# Designing an antibody Fv against a THUMP domain

The target is the THUMP domain of a probable tRNA sulfurtransferase from Lactobacillus delbrueckii subsp. bulgaricus.

Target sequence: EPVNDRLKVVFGIQTYSPVIKTEKSLEAIEKTALELMQATYKAGMTFKVNTRRSDHKFIYDTNQLNQMVADYLYNHMEGLQAEMKHPDMVLLLEIRQDGAYISNQL

Starting Fv, numbered sequentially along each chain: VH: QVQLVQSGAEVKKPGASVKVSCKASGYNVTRYNIHWVRQAPGQGLEWMGYIHPGDGVTKYAQNFQDRVTMTRDTSISTAYMELSRLRSDDTAVYYCARQDILGGGSRTMSYWGQGTTVTVSS VL: DIVMSQSPSSLSASVGDRVTITCKSSQSLSNSGNLNKALAWYQQKPGKSPKLLIYWASNRASGVPDRFSGSGSGTDFTLTISSLQPEDFATYYCQQILSSRTFGQGTKLEIK

Predicted starting complex, target first:
Amino acid sequence: EPVNDRLKVVFGIQTYSPVIKTEKSLEAIEKTALELMQATYKAGMTFKVNTRRSDHKFIYDTNQLNQMVADYLYNHMEGLQAEMKHPDMVLLLEIRQDGAYISNQL
Amino acid sequence: QVQLVQSGAEVKKPGASVKVSCKASGYNVTRYNIHWVRQAPGQGLEWMGYIHPGDGVTKYAQNFQDRVTMTRDTSISTAYMELSRLRSDDTAVYYCARQDILGGGSRTMSYWGQGTTVTVSS
Amino acid sequence: DIVMSQSPSSLSASVGDRVTITCKSSQSLSNSGNLNKALAWYQQKPGKSPKLLIYWASNRASGVPDRFSGSGSGTDFTLTISSLQPEDFATYYCQQILSSRTFGQGTKLEIK
């Protein structure tokens, strides 16, 4: 399904978790992650990528997806900084049978 | 194992264009930005821009915005930099370099091509 | 683009000397409340491609000897070579890695 469900993300509101459904391809996941991060990430924040897979047959494992998506973001965004223990923002990638679900949380 | 090999030296006249190639090996070329940096004789390093070979997205330094075009052909693992409307002060060694992602997303360059000398003279 | 200024433009030193090179940026390379400083140092010998020495202002790249160290924050940064070796005579460049990747003009370190 090409149309994604989405919640508006307002800077400073901790209760929002925007969720976007996309195709289960690395290209689609990366493009969607970039669009979401560009809309919500502010310079000076820290982030991490967290992947959860309910589709265990997906060709990339959790560590691969975390690294590949973070690398893609580093290549396209200025001012990104990773923090694994206490990030300001978590980019969640959820790989399900019917699609990839991408969201972030403050 | 990571290696960047550039095309050979070029001699050009003012007003012409030059297209320098950078062939990558030892890694997946689609995953890392390729930067272009030049160095005029006796001068320092000057960053020109980068391309992401996986999707073709580019960023150019302001000084070169209207004259530089960076492209790629992933089927042969090669990035290109074309500089148009050449002037004598474009005489330089042109390097390609692969962007690293070190410790929390540093965007430095550890792997460099050997450089391509471009001479612009009448 | 962020302007990077190095000093000195050149210096002469002897093997064993402690050498300090400075770099100043036109705007802060440190995020508010964050320790990562978007500054790198490169070494270049004549006829050779540049070599990465330091990233994030103070982290040595793989294979770089302990005598090289970096420090600084905000707009002011320093590269130090604690005991100069014959192979250290080269030109050194700082680079901001926050955006646009601009280089300083270089510092040429010559044998005395």

Nothing here is measured in the lab: every structure and outcome is a model's prediction.

## The VH loops and the target's Y72 to L80 stretch

Round 1 makes VH Y32->H in CDR-H1 and VH R107->Q in CDR-H3. The tyrosine grazes target N75, while the arginine lies loosely against target Y74 and M77 through L80. Predicted binding is stronger, and this design becomes the template, the base for further changes. VH Q107 hydrogen-bonds to the backbone of target Y74, M77 and G79, whereas VH H32 stays marginal. A neutral amide plausibly suits this exposed backbone, though this round cannot separate the changes.

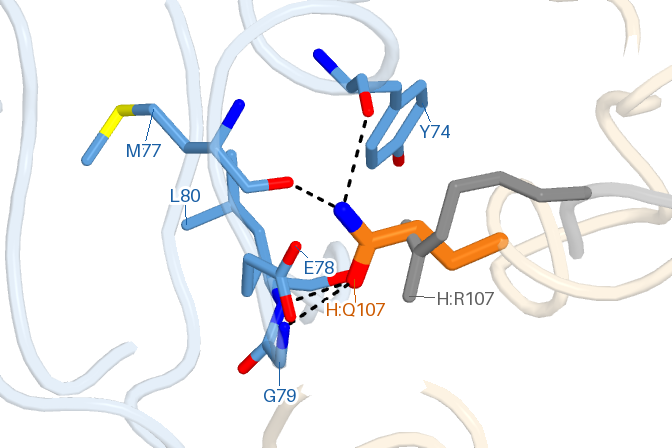
VH R107->Q beside target Y74, M77 and G79, with the old side chain gray, the new one orange and the target blue. These views use one predicted model apiece and draw its polar contacts as dashes; some don't hold up in repeat predictions, and the text doesn't count them.

Round 2 pairs VH Q107->L with VL S99->A in CDR-L3. The glutamine holds those backbone bonds, and the serine brushes target E78. The pair is expected to hurt and is dropped. The leucine rests on target Y74 and the alanine on target E78, but leucine's side chain cannot hydrogen-bond, a likely cost.

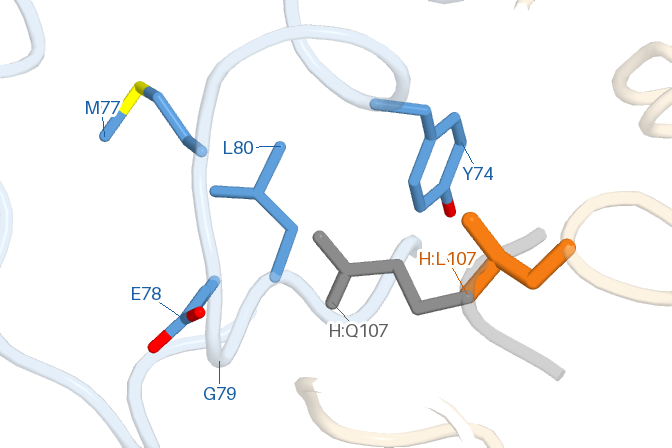
VH Q107->L beside target Y74, M77 and G79.

Round 3 tries VH H52->Y in CDR-H2, where the histidine sits against target N75 and H76. The change is predicted to be advantageous and joins the template. Tyrosine keeps both contacts and also reaches target Y72, suggesting that a larger ring covers this helix better.

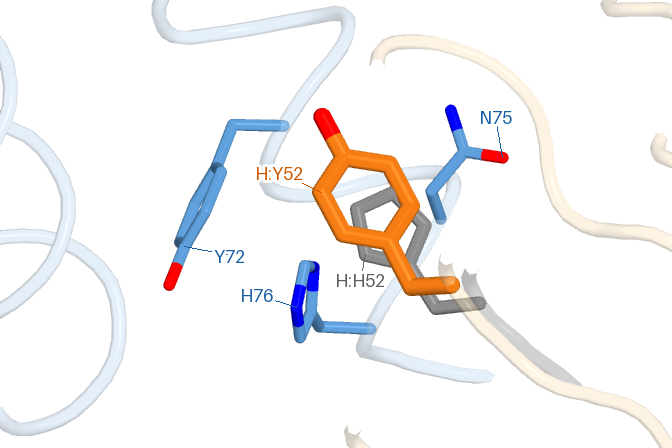
VH H52->Y with target Y72, N75 and H76.

Round 4 combines VH Y52->G with VL N34->S in CDR-L1. The tyrosine spans target Y72, N75 and H76; the asparagine has no stable partner. The design is predicted to bind far worse, so the template stands. Although VL S34 bonds to target E83, the glycine hardly reaches target N75, the pose shifts, and VH R31 loses its salt bridge to target E30. Removing the ring is the likelier cause.

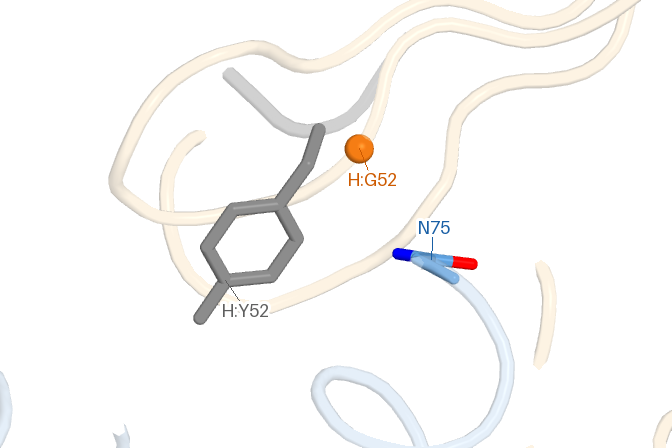
VH Y52->G near target N75, with the old binder laid onto the new pose.

Round 5 makes VH Q107->R and VL S99->T. In the current template, the glutamine is modelled leaning on target Y74, and the serine hydrogen-bonds to target E78. Predicted binding is much weaker, and neither change stays. The arginine contacts target Y74, G79 and the L80 backbone, but VH Q99 loses its bond to the target Y74 backbone. The threonine meets target E78 without bonding. Either larger side chain may disturb a closely fitted polar network.

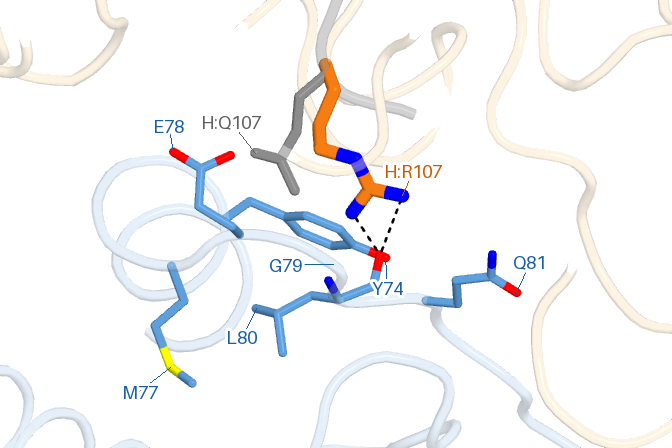
VH Q107->R beside target Y74, G79 and L80.

Round 6 tests VH D55->V and VH I101->Q. The aspartate hydrogen-bonds to target H76, and the isoleucine lies against target Y74. By the model, this design is far less likely to bind, and it is discarded. In a shifted pose, the valine finds no steady partner and the glutamine only skims target D71. Losing either the polar bond or the hydrophobic contact could be responsible.

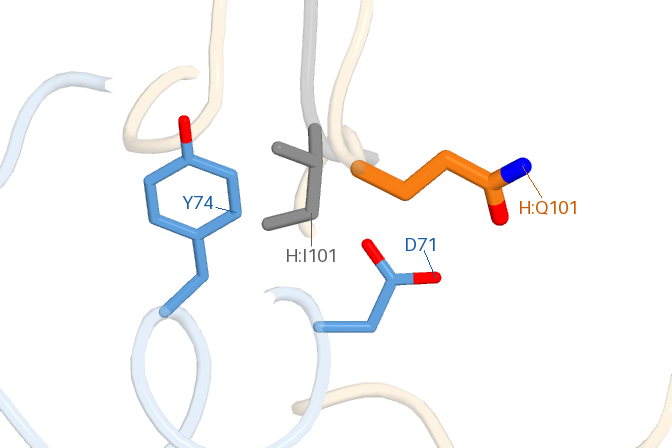
VH I101->Q with target D71 and Y74.

Round 7 makes VH Y52->F, removing the hydroxyl from the ring that covers target Y72, N75 and H76. The change is predicted to be tolerated, with no clear gain, so the template keeps tyrosine. Phenylalanine makes the same contacts, implying that the ring matters more than its hydroxyl.

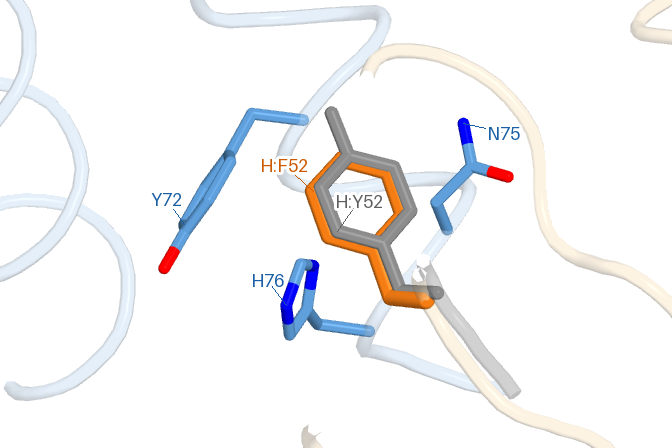
VH Y52->F with target Y72, N75 and H76.

Round 8 brings together VH Y52->H, G105->Y and Q107->N. The tyrosine covers its helical patch, the glycine grazes target Y74 and L80, and the glutamine rests on target Y74. The set is predicted to be very damaging and is dropped. Histidine gives up target Y72, the new tyrosine finds no lasting contact, and asparagine still meets target Y74. Undoing round 3 probably explains part of the loss.

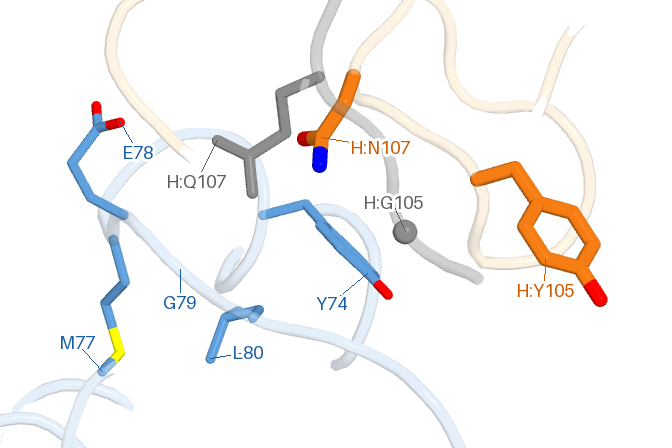
VH Q107->N and G105->Y near target Y74, M77 and L80.

## Around the target's E30 and E78

Round 9 makes VH R31->E and VH N33->S. The arginine forms a salt bridge with target E30 and bonds to the target M68 backbone, and both old residues hydrogen-bond with target N75. Predicted binding is about the same, and the template stays. The pose shifts: VH E31 bonds to target Y60, VH S33 to target D71, and VH Y52 to target E30. These new contacts apparently offset those lost.

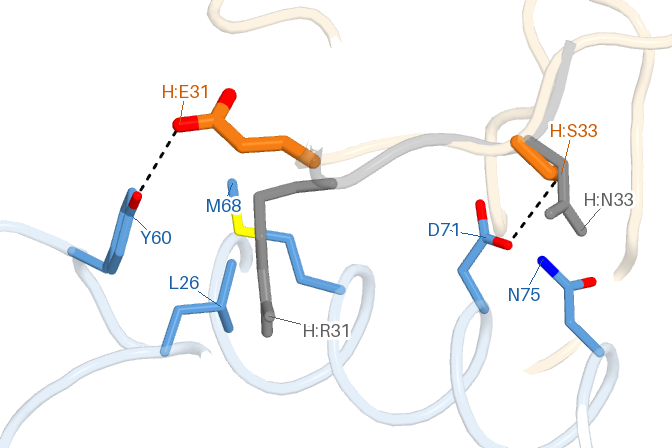
VH R31->E and N33->S with target Y60, M68, D71 and N75, the old binder laid onto the new pose.

Round 10 combines VH Y50->A, VH G105->A and VL S99->Q. The tyrosine lightly touches target N75 and E78, the glycine skims target Y74 and L80, and the serine bonds to target E78. The result is predicted to bind worse and is set aside. Neither alanine holds a contact, and target E78 loses both the serine's bond and its salt bridge with VL R101, which may explain the decline.

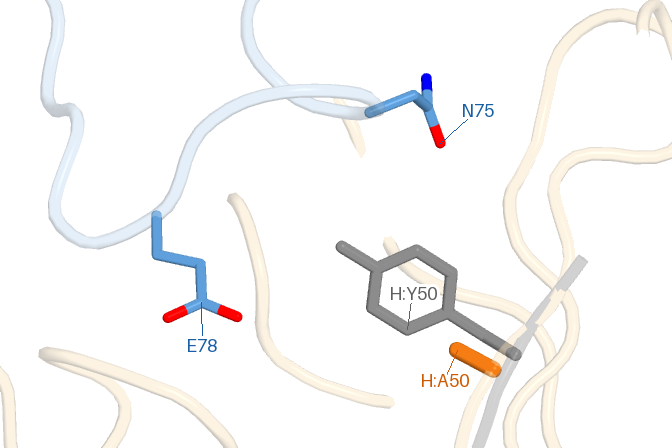
VH Y50->A near target N75 and E78.

Round 11 tries VH I101->L and VL L98->D. The isoleucine sits on target Y74, while the VL leucine brushes target E78 and G79. Together the changes are expected to hurt, and neither is kept. VH L101 contacts target D71 instead of Y74, and VL D98 makes a backbone-to-backbone bond with target G79. That bond may not repay the lost packing, or the added negative charge near target E78.

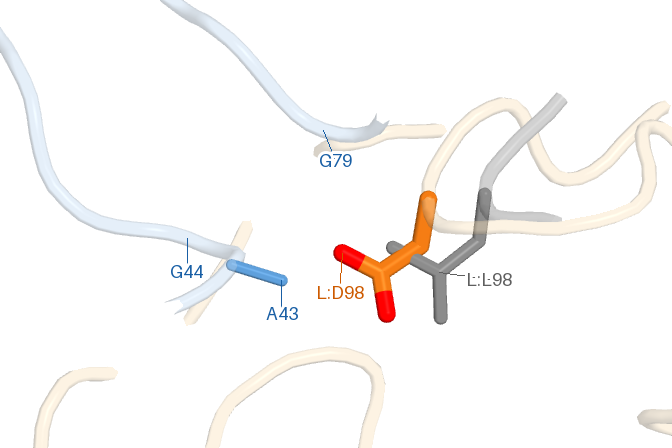
VL L98->D with target A43, G44 and G79.

Round 12 makes VH Q107->R, VL S99->T and VL R101->Y. The glutamine contacts target Y74; the serine and arginine hold target E78 by a hydrogen bond and a salt bridge. Predicted binding is far weaker, leaving the template unchanged. The Fv docks differently, with VH R107 engaging target D71, Y74 and N75 and neither new VL residue in steady contact. The pair shared with round 5 is the likely culprit.

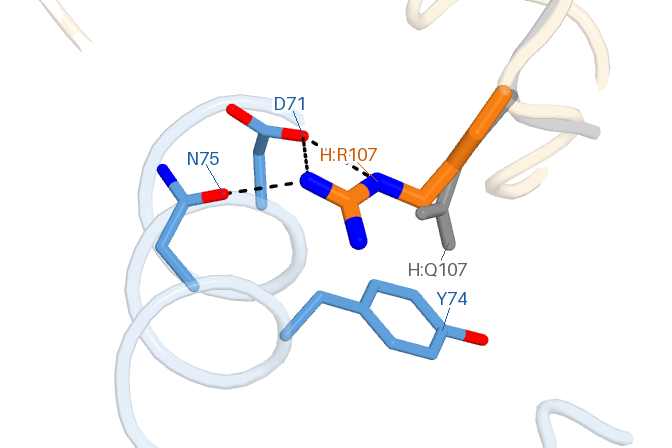
VH Q107->R with target D71, Y74 and N75, the old binder laid onto the new pose.

## Along the target's Y74 to A82 stretch

Round 13 applies VH Q107->L alone, replacing the glutamine that lies on target Y74. The model finds this design less likely to bind, so glutamine stays. Leucine also contacts target Y74, but the pose shifts. As round 2 suggests, hydrophobic contact seems a poor substitute for an amide here.

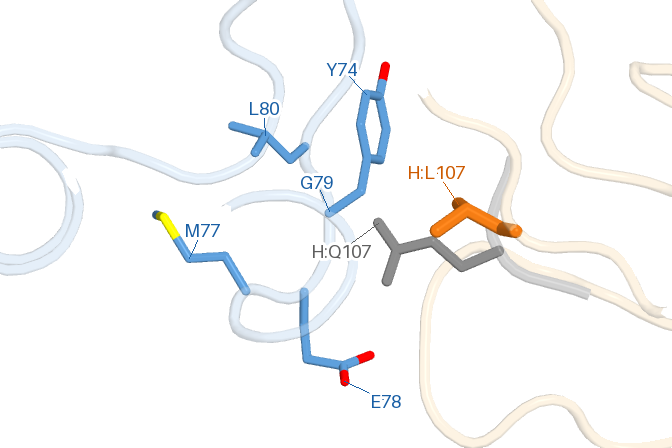
VH Q107->L beside target Y74 and M77 through L80.

Round 14 makes VH S106->A, VL N36->R and VL R101->Y. The serine has no stable partner, the asparagine rests against target Q81, and the arginine forms the salt bridge with target E78. The design is predicted to bind better and becomes the template. VL R36 hydrogen-bonds to the target A82 backbone, VL Y101 lies against target E78, and VH A106 has no steady contact. The longer reach of VL R36 may help, but no change is tested alone.

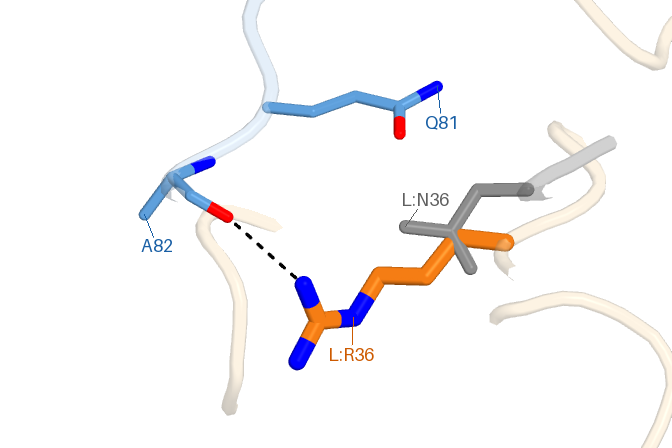
VL N36->R with target Q81 and A82.

Round 15 makes VH H32->Y, restoring the starting residue where histidine grazes target N75. The change is predicted to be neutral, and the template keeps histidine. Tyrosine is equally peripheral, though the VH R31 backbone gains a bond to target N75. This points to VH R107->Q as the useful change in round 1.

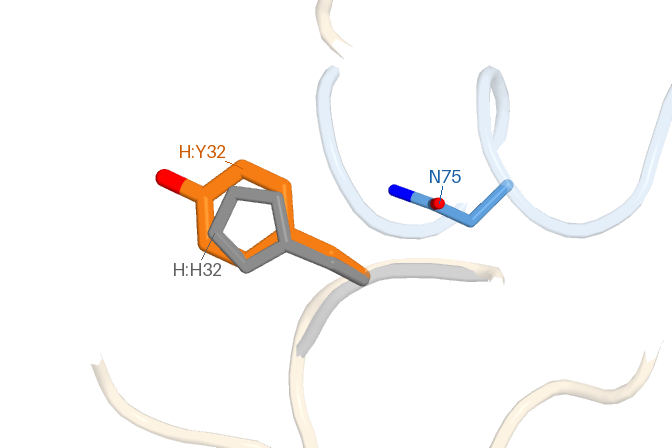
VH H32->Y near target N75.

Round 16 combines VH G104->L, VH Q107->R and VL S99->T. The glycine bonds backbone to backbone with target A82, the glutamine to the target M77 backbone, and the serine to target E78. The changes are expected to hurt greatly and are discarded. In a different pose, the leucine meets target N63, the arginine bonds to target D71 and N75, and the threonine has no steady partner. The recurring arginine and threonine pair is again suspect, so the leucine's share is unclear.

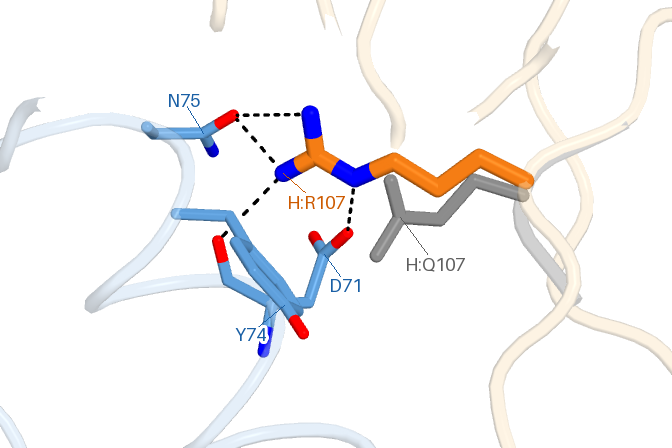
VH Q107->R with target D71, Y74 and N75, the old binder laid onto the new pose.

## The whole interface

The best design is the template from round 14, carrying VH Y32->H, H52->Y, S106->A and R107->Q with VL N36->R and R101->Y. It is predicted to bind far better than the start, and its interface is modelled with confidence.

Final sequence: VH: QVQLVQSGAEVKKPGASVKVSCKASGYNVTRHNIHWVRQAPGQGLEWMGYIYPGDGVTKYAQNFQDRVTMTRDTSISTAYMELSRLRSDDTAVYYCARQDILGGGAQTMSYWGQGTTVTVSS VL: DIVMSQSPSSLSASVGDRVTITCKSSQSLSNSGNLRKALAWYQQKPGKSPKLLIYWASNRASGVPDRFSGSGSGTDFTLTISSLQPEDFATYYCQQILSSYTFGQGTKLEIK

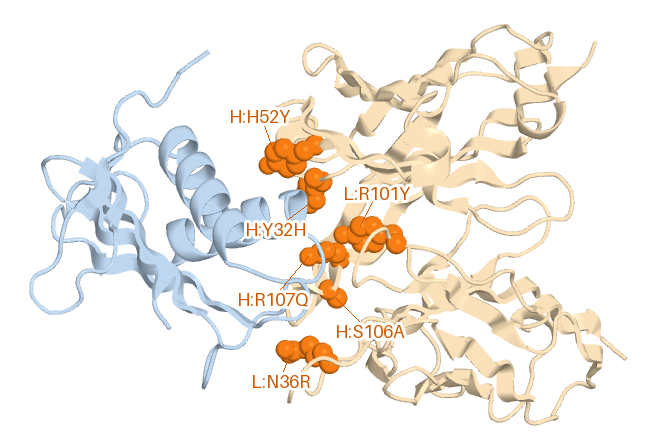
The final complex, with the target pale blue, the binder pale orange and side chains that differ from the start as orange spheres.

The predictions most clearly favor a large aromatic ring, tyrosine or phenylalanine, at VH 52 over target Y72, N75 and H76, and glutamine at VH 107, whose amide can bond to the target backbone around M77.

On the less direct evidence of combined changes, they also favor aspartate at VH 55 for target H76, hydrophobic isoleucine at VH 101 against target Y74, a small serine at VL 99 for target E78, and arginine at VL 36 reaching the target A82 backbone. VH 32 accepts histidine or tyrosine, and the salt bridges from VH 31 and VL 101 appear replaceable when other contacts form.

The predictions argue against shrinking VH 52, placing leucine at VH 107, or stripping polar partners from target E78 without replacement. Above all, they disfavor VH R107 together with VL T99, a pair that accompanies much weaker predicted binding each time it appears.